# Reading a nanobody interface on HapK

A tyrosine on a helix of the REDY-like protein HapK, from Hyphomicrobiales, was the landmark of this binding site, approached by both CDR2 and CDR3 of a nanobody (VHH). All structures and outcomes described here were computed, and none was checked by experiment.

Target sequence: MHKMYVMYNLKPGVTMEQYRLWSKEIDQRITPGQPGMIRFEIYEMLGSETGGEPFLQIVEDIEVEDFDAWMETTRQQGMAYVESTLPSLIDESSRKIMYGKRIVADLPHGSRPPVPSLGFK

Starting nanobody: QVQLVQSGGGLVQAGGSLRLSCAASVRLSNGLGMGWYRQAPGKQRELVADILRAGLTNYADSGKGRFTISRDNAKNTVYLQMNRLKPEDTAVYYCHAVWFSGGFQEAWGQGTQVTVSS

Folding the sequences together gives this model.
Amino acid sequence: MHKMYVMYNLKPGVTMEQYRLWSKEIDQRITPGQPGMIRFEIYEMLGSETGGEPFLQIVEDIEVEDFDAWMETTRQQGMAYVESTLPSLIDESSRKIMYGKRIVADLPHGSRPPVPSLGFK
Amino acid sequence: QVQLVQSGGGLVQAGGSLRLSCAASVRLSNGLGMGWYRQAPGKQRELVADILRAGLTNYADSGKGRFTISRDNAKNTVYLQMNRLKPEDTAVYYCHAVWFSGGFQEAWGQGTQVTVSS
Repeated sequence: MHKMYVMYNLKPGVTMEQYRLWSKEIDQRITPGQPGMIRFEIYEMLGSETGGEPFLQIVEDIEVEDFDAWMETTRQQGMAYVESTLPSLIDESSRKIMYGKRIVADLPHGSRPPVPSLGFK
Repeated sequence: QVQLVQSGGGLVQAGGSLRLSCAASVRLSNGLGMGWYRQAPGKQRELVADILRAGLTNYADSGKGRFTISRDNAKNTVYLQMNRLKPEDTAVYYCHAVWFSGGFQEAWGQGTQVTVSS
């Protein structure tokens, strides 16, 4: 399993309200149903530790079975549609994608923390 | 068996206008969006404009400010008004619709040629 973060700013002139509508009606209706998706949560970033605006307005918190397999899926049908609509909403130059593995501690309680049930179960 | 039937298009001088129409053969329950893509020779098909189920419109930068998408829900029809056309707008324009029916579904219109001469 791989953890992914996709982060970006909105394109100048696009409001967060417009983005939320697209996210609810298009992205979150299509993306969670794709093969290999485990967790898909979208966050509007509200601020920074020192005050002021966040560096990036949107963080997508994703978990997939395998990163390379997932990236191949993004060229198919429903994900291709999502990707085709995205450039009109976001500043593509700000878009960053990273992936990694969870670091798991061997904790005194002997069990790992429960994995939250994602909204697309 | 959703069919998208396109009309409009043709040859126009630079600076002119065209209106494209696209009618769905049946009402699209659970429809997510309808819109227009275009493909110039040797190029990838690209989004031009999209109108979503909630009325949110998306425009590609290439046509923003010149193109207007609208929808007539009673007729299951989407329209693209293209003003101040440029030779760079020359392409085949395809209507596109997406919906859910046992999963993700999509349909494409037959395509219509738009040619803008200088």

Residues are numbered sequentially along each chain, without an antibody numbering scheme. In the starting model, that target tyrosine, Tyr81, formed a hydrogen bond with the nanobody's Asp50 and lay against its His96, Val98 and Phe104. A second helical stretch of HapK offered hydrophobic Leu21, Trp22, Ile26 and Ile30, interspersed with charged Glu25 and Arg29. The nanobody framework also took part: Tyr37 and Leu47 met target Ser84, and Asp61 formed a salt bridge with target Lys11.

Each step mutated the parent sequence, meaning the best nanobody so far, and was judged against it.

Step 1. Arginine in place of Leu52, in CDR2, was computed to be unfavorable. The leucine had rested against target Ile26, and the variant could not be placed reliably on HapK. A long, charged side chain probably suited this hydrophobic spot poorly, since burying a charge costs its interactions with water. Leu52 stayed.

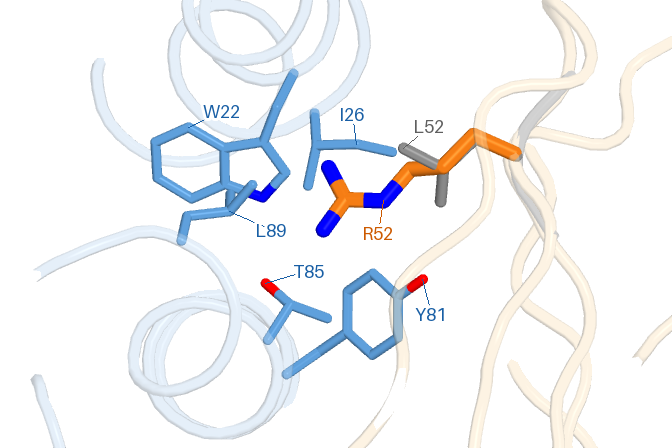
Arginine (orange) in place of Leu52 (gray), overlaid on the parent's pose, with target Trp22, Ile26, Tyr81, Thr85 and Leu89 in blue. Dashes in these pictures mark polar contacts in a single prediction; the description keeps to bonds found in a majority of the models.

Step 2. In CDR3, histidine in place of Phe100 was computed to be unfavorable and was dropped. Phenylalanine had lain against target Arg29 and Ile30, whereas histidine gave no trustworthy model of the complex. Although histidine keeps a flat ring, it is much more polar, which may have made it a poor partner for isoleucine and the hydrocarbon stem of arginine.

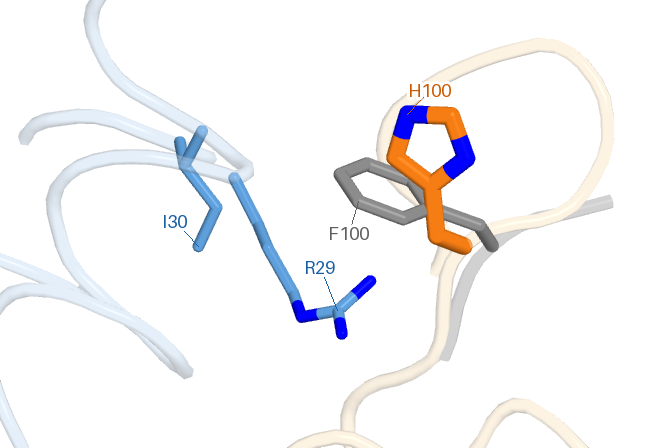
Histidine in place of Phe100, beside target Arg29 and Ile30.

Step 3. Glutamate in place of Leu32, in CDR1, came with arginine in place of Phe100, and the pair was computed to be unfavorable. Both original residues had touched target Arg29 and Ile30, and the variant's position was uncertain. Putting two charges into a largely nonpolar contact was a plausible cause, but the blame could not be divided. Neither mutation was kept.

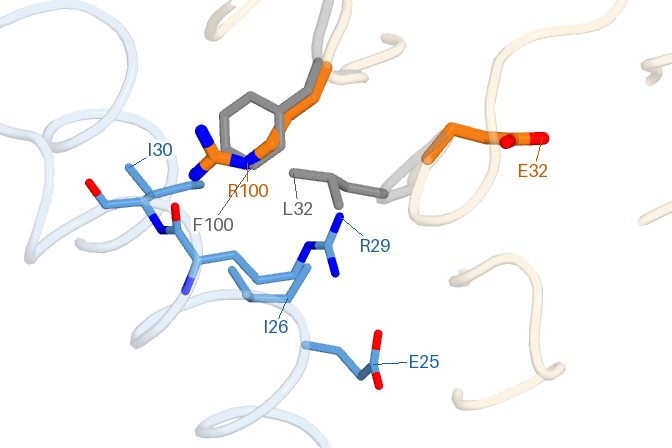
Glutamate in place of Leu32 and arginine in place of Phe100, overlaid on the parent's pose near target Glu25, Ile26, Arg29 and Ile30.

Step 4. The computed effect of methionine in place of Leu32 was unfavorable. No dependable model showed what became of the leucine's contacts with target Arg29 and Ile30. Both side chains are hydrophobic, so shape may have mattered: branched leucine has less freedom to lose on binding than flexible methionine. The parent sequence stood.

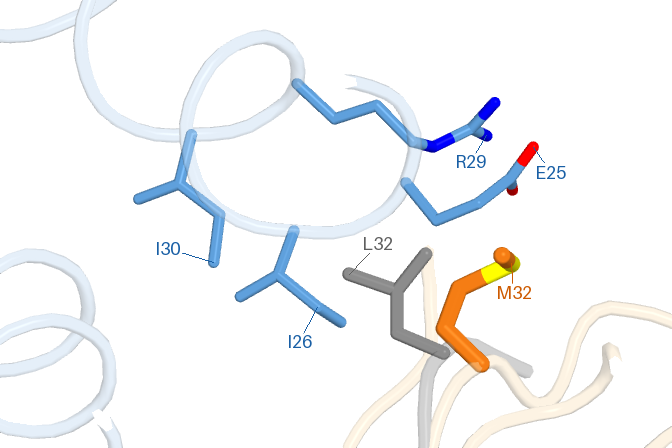
Methionine in place of Leu32, superimposed on the parent's pose, with target Glu25, Ile26, Arg29 and Ile30.

Step 5. Tryptophan in place of Leu56, in CDR2, was computed to be unfavorable. Leucine had nestled among target Gln18, Leu21 and Trp22, and the prediction found no convincing arrangement for the variant. The double ring was perhaps too bulky for that space, and leucine was retained.

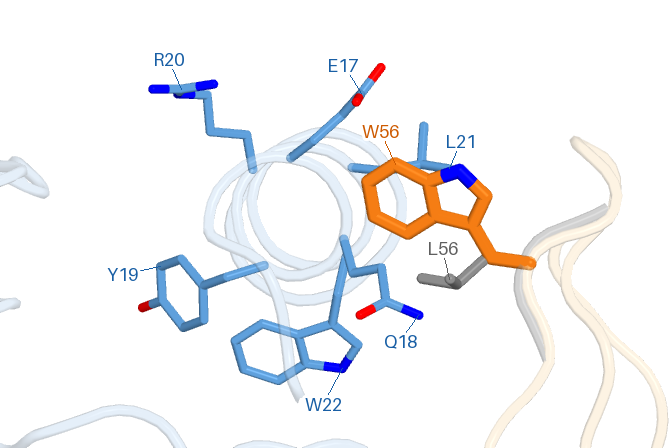
Tryptophan in place of Leu56, laid onto the parent's pose beside the target stretch from Glu17 to Trp22.

Step 6. Leucine in place of Phe100 was computed to be favorable and entered the parent sequence. It kept the contact with target Arg29 and gave up the one with Ile30, while the nanobody's Arg53 also settled against Arg29. Given the histidine result, a compact, fully nonpolar side chain seemed to suit this position, although the contacts alone did not show why leucine surpassed phenylalanine.

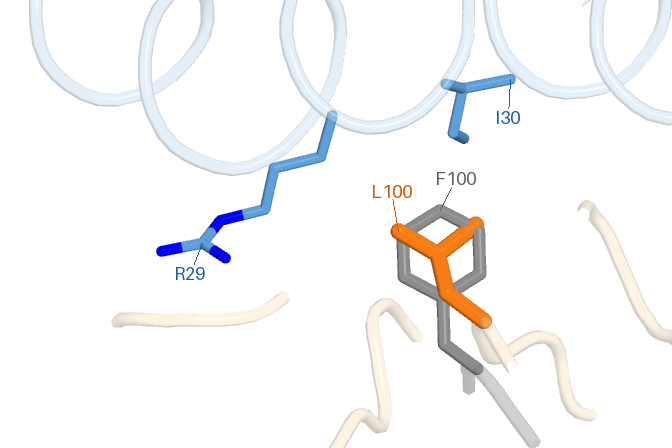
Leucine in place of Phe100, with target Arg29 and Ile30.

Step 7. Together, lysine in place of Ala54 in CDR2 and methionine in place of His96 in CDR3 were computed to be favorable, and both were carried forward. Alanine had touched only target Leu21. Lysine kept that contact and also reached target Glu25, lying against it and forming a salt bridge. Methionine met target Tyr81 as histidine had, and the nanobody's Leu32 lost touch with target Arg29. The new charge pair offered the likeliest explanation, but this step could not separate the two mutations.

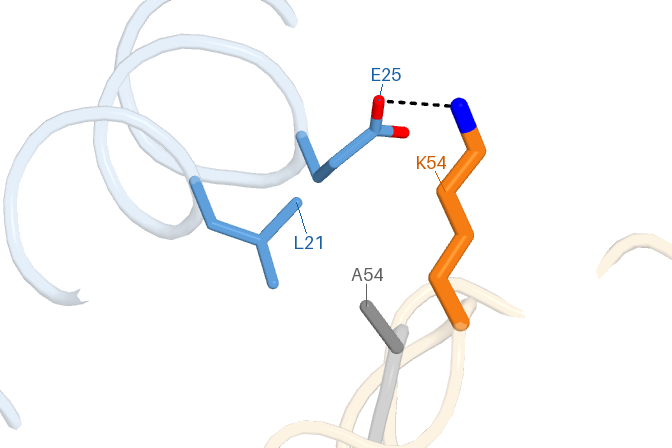
Lysine in place of Ala54, with target Leu21 and Glu25.

Step 8. With leucine in place of Phe104, in CDR3, the computed outcome was strongly unfavorable. The ring had spanned target Ile30, Gln77, Gly78 and Tyr81, linking both helical stretches, and without it the nanobody had no well-defined placement. Glycine leaves an opening on a helix surface, which a broad ring probably covered better than leucine could. Phe104 remained, and the exchange that had helped at position 100 proved to be no general rule.

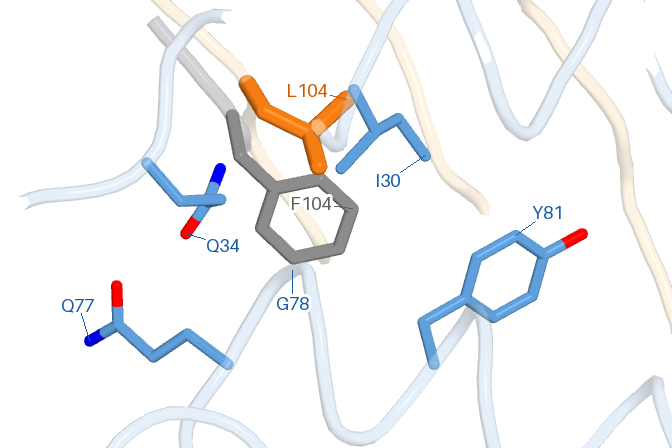
Leucine in place of Phe104, overlaid on the parent's pose among target Ile30, Gln34, Gln77, Gly78 and Tyr81.

Step 9. Glutamate in place of Leu100, combined with asparagine in place of Phe104, was computed to be unfavorable. Glu100 formed a salt bridge with target Arg29, Asn104 hydrogen-bonded to that arginine's backbone, and the nanobody's Glu106 gained a hydrogen bond to target Gln77. However, asparagine kept only Ile30 of the ring's target partners, and nanobody Arg53 and Leu56 both lost some packing. The new polar bonds, which must compete with water, apparently did not repay those losses. The pair was discarded.

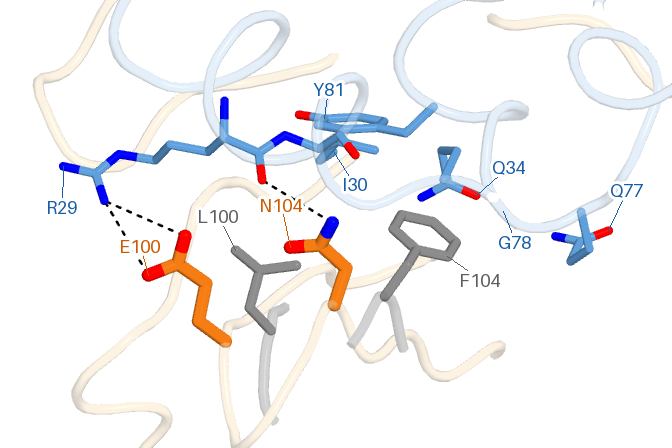
Asparagine in place of Phe104 and glutamate in place of Leu100, with target residues including Arg29, Ile30, Gln77 and Tyr81.

Step 10. Histidine in place of Leu100 was computed to be highly unfavorable, so leucine stayed. The parent's contact with target Arg29 gave way to a complex too uncertain to interpret. Histidine had now trailed both phenylalanine and leucine here, supporting the inference that this position preferred a nonpolar side chain.

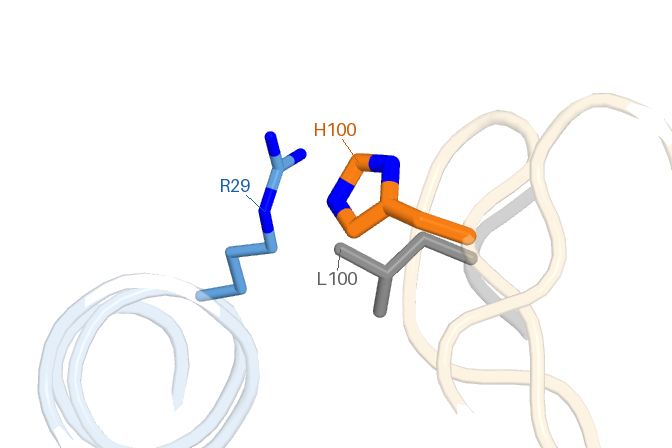
Histidine in place of Leu100, next to target Arg29.

Step 11. In CDR1, aspartate in place of Asn30 was computed to be about neutral. Neither residue made a lasting contact with HapK, so the added negative charge presumably had little to act on. The parent sequence was unchanged.

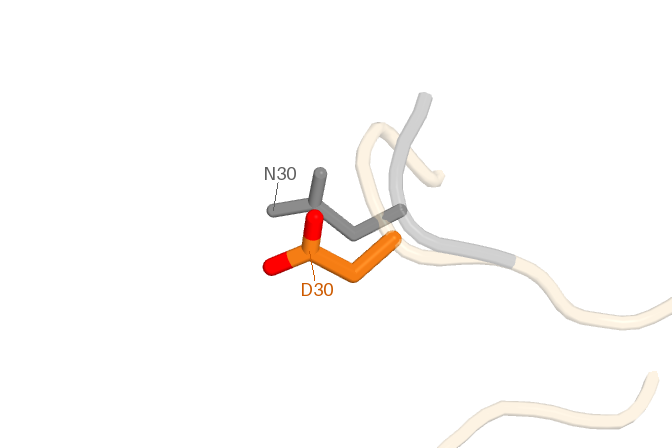
Aspartate in place of Asn30, with no target residue near enough to be drawn.

Step 12. Leucine in place of Asn58, in CDR2, was computed to be strongly favorable and was adopted. Asparagine had only grazed target Ser88 and Leu89, whereas leucine sat against Thr85 and Leu89. Elsewhere, nanobody Asp50 gained packing with target Tyr81 and nanobody Leu52 with target Trp22, although nanobody Arg53 stopped lying against target Glu25 and Arg29. Replacing a polar amide with a similarly sized hydrocarbon probably filled an underused hydrophobic patch and helped neighboring residues settle.

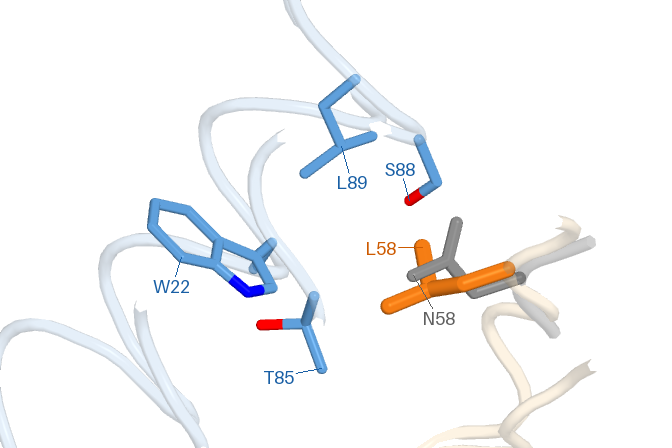
Leucine in place of Asn58, with target Trp22, Thr85, Ser88 and Leu89.

Step 13. Little computed change followed from glycine in place of Arg53, in CDR2. Arginine had formed a salt bridge with target Glu25 while sitting close to the positive charge of target Arg29. Glycine made no steady contact, and nanobody Leu56 lost its packing with target Leu21 and Trp22. The arginine's attraction and repulsion may have roughly canceled, leaving its salt bridge worth less than it looked. Arg53 was kept.

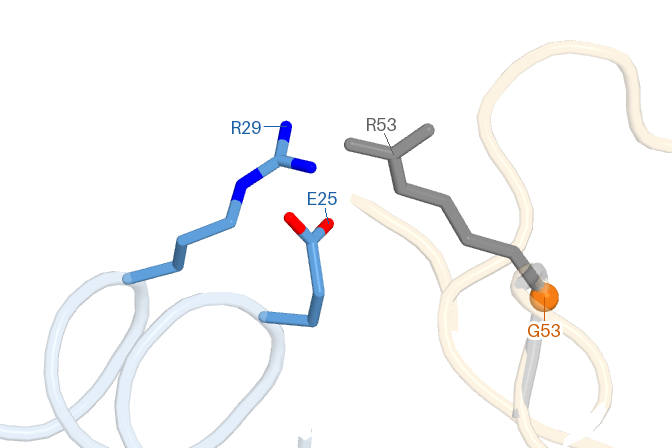
Glycine in place of Arg53, with target Glu25 and Arg29.

Step 14. Lysine in place of Thr57, in CDR2, and histidine in place of Met96 were jointly computed to be about neutral. Position 57 had no consistent target partner with either residue, and histidine lay against target Tyr81 as methionine had. Neither mutation was adopted, though a neutral pair can in principle conceal opposing effects.

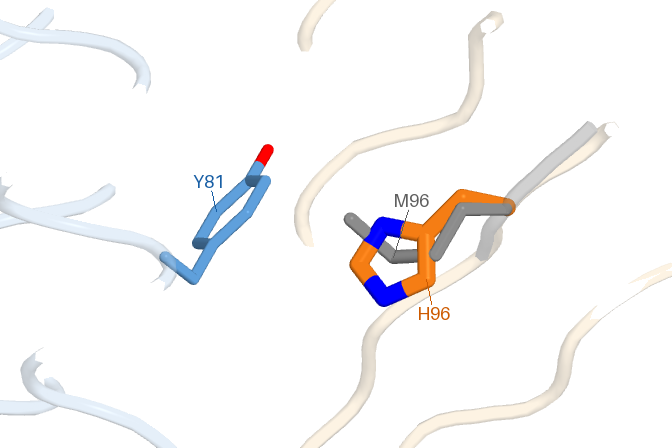
Histidine in place of Met96, beside target Tyr81.

Step 15. On its own, histidine in place of Met96 was computed to be essentially neutral, and methionine stayed. Either side chain touched target Tyr81. Because this reversed half of step 7 at no evident cost, it suggested that Lys54 had supplied that gain, with the caution that the parent sequence had since acquired Leu58.

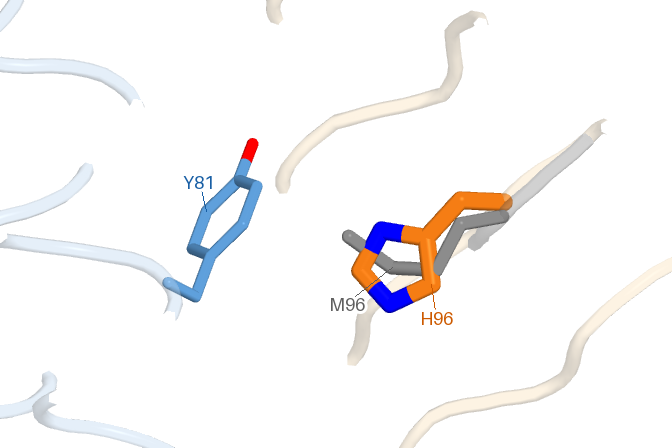
Histidine in place of Met96 as a single mutation, with target Tyr81.

Step 16. Lysine in place of Thr57, taken alone, made no appreciable computed difference and was not retained. Neither side chain engaged HapK steadily. Both halves of step 14 thus appeared neutral, with no sign that one had masked the other.

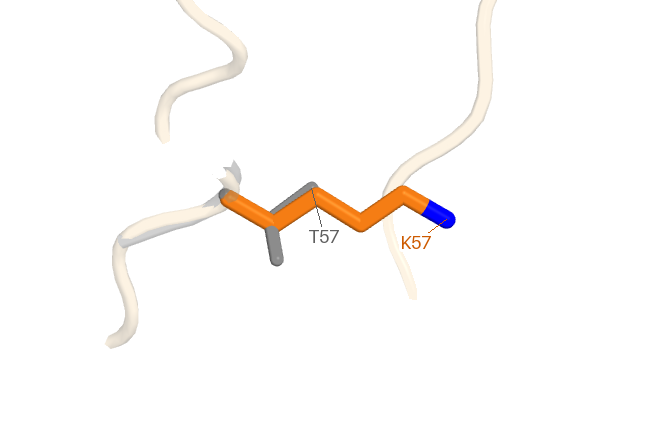
Lysine in place of Thr57, with no target residue close enough to appear.

Step 17. Valine in place of Leu52 was computed to be roughly neutral. The shorter side chain held on to target Ile26 but no longer reached Trp22, while nanobody Arg53 regained packing with target Glu25 and Arg29. Set beside the arginine of step 1, this implied that hydrophobic character mattered more here than exact length. The parent sequence kept leucine.

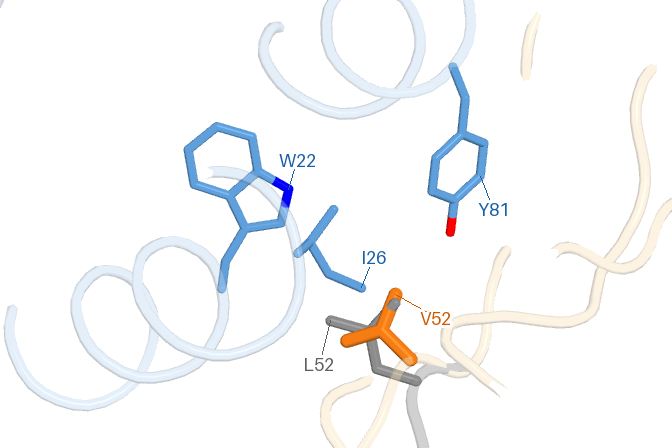
Valine in place of Leu52, with target Trp22, Ile26 and Tyr81.

Step 18. Phenylalanine in place of Leu32, together with glutamate in place of Tyr59 in CDR2, was computed to be unfavorable and was set aside. The ring touched target Ile26 as well as the leucine's partner Ile30, and position 59 merely brushed target Ser88 before and after. Target Trp22 lost its contact with nanobody Leu52 and gained one with Leu58. These contacts did not clearly explain the loss, and neither mutation was tested alone.

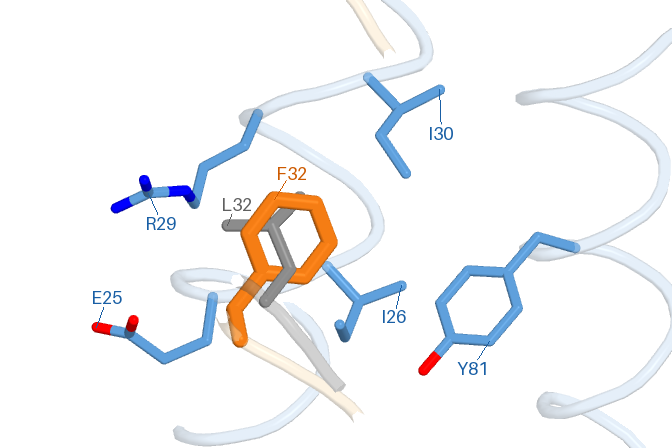
Phenylalanine in place of Leu32, with target Glu25, Ile26, Arg29, Ile30 and Tyr81.

The best design overall was the parent sequence established in step 12. It carried lysine in place of Ala54, leucine in place of Asn58, methionine in place of His96 and leucine in place of Phe100. It was computed to be far more favorable than the start, and its interface was predicted with confidence.

Final nanobody: QVQLVQSGGGLVQAGGSLRLSCAASVRLSNGLGMGWYRQAPGKQRELVADILRKGLTLYADSGKGRFTISRDNAKNTVYLQMNRLKPEDTAVYYCMAVWLSGGFQEAWGQGTQVTVSS

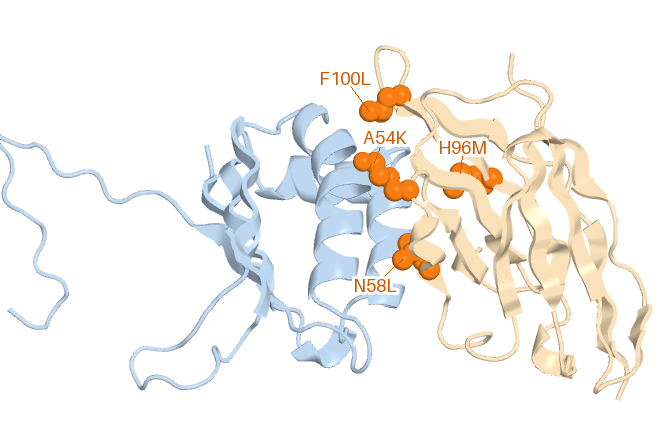
The whole final complex, with HapK in pale blue, the nanobody in pale orange and the side chains that differ from the start as orange spheres.

Against HapK, the predictions favored a mainly hydrophobic interface built from CDR2 and CDR3. The clearest preferences were for an aromatic ring at nanobody position 104, reaching from target Ile30 to Tyr81, and for leucine at 58, against target Thr85 and Leu89. Leucine was also preferred at nanobody positions 32, 56 and 100, and either leucine or valine served at 52. Lysine at 54, paired with target Glu25, was probably a useful charge. Nanobody positions 30, 53, 57 and 96 tolerated the alternatives tried, while the polar contacts of its Tyr37, Asp50 and Asp61 were present in the final model but never tested.

The predictions argued against arginine at nanobody position 52, histidine at 100, methionine at 32, tryptophan at 56 and removal of the ring at 104. They also disfavored trading the nonpolar contacts at 100 and 104 for polar ones, even when the model showed a new salt bridge and hydrogen bonds.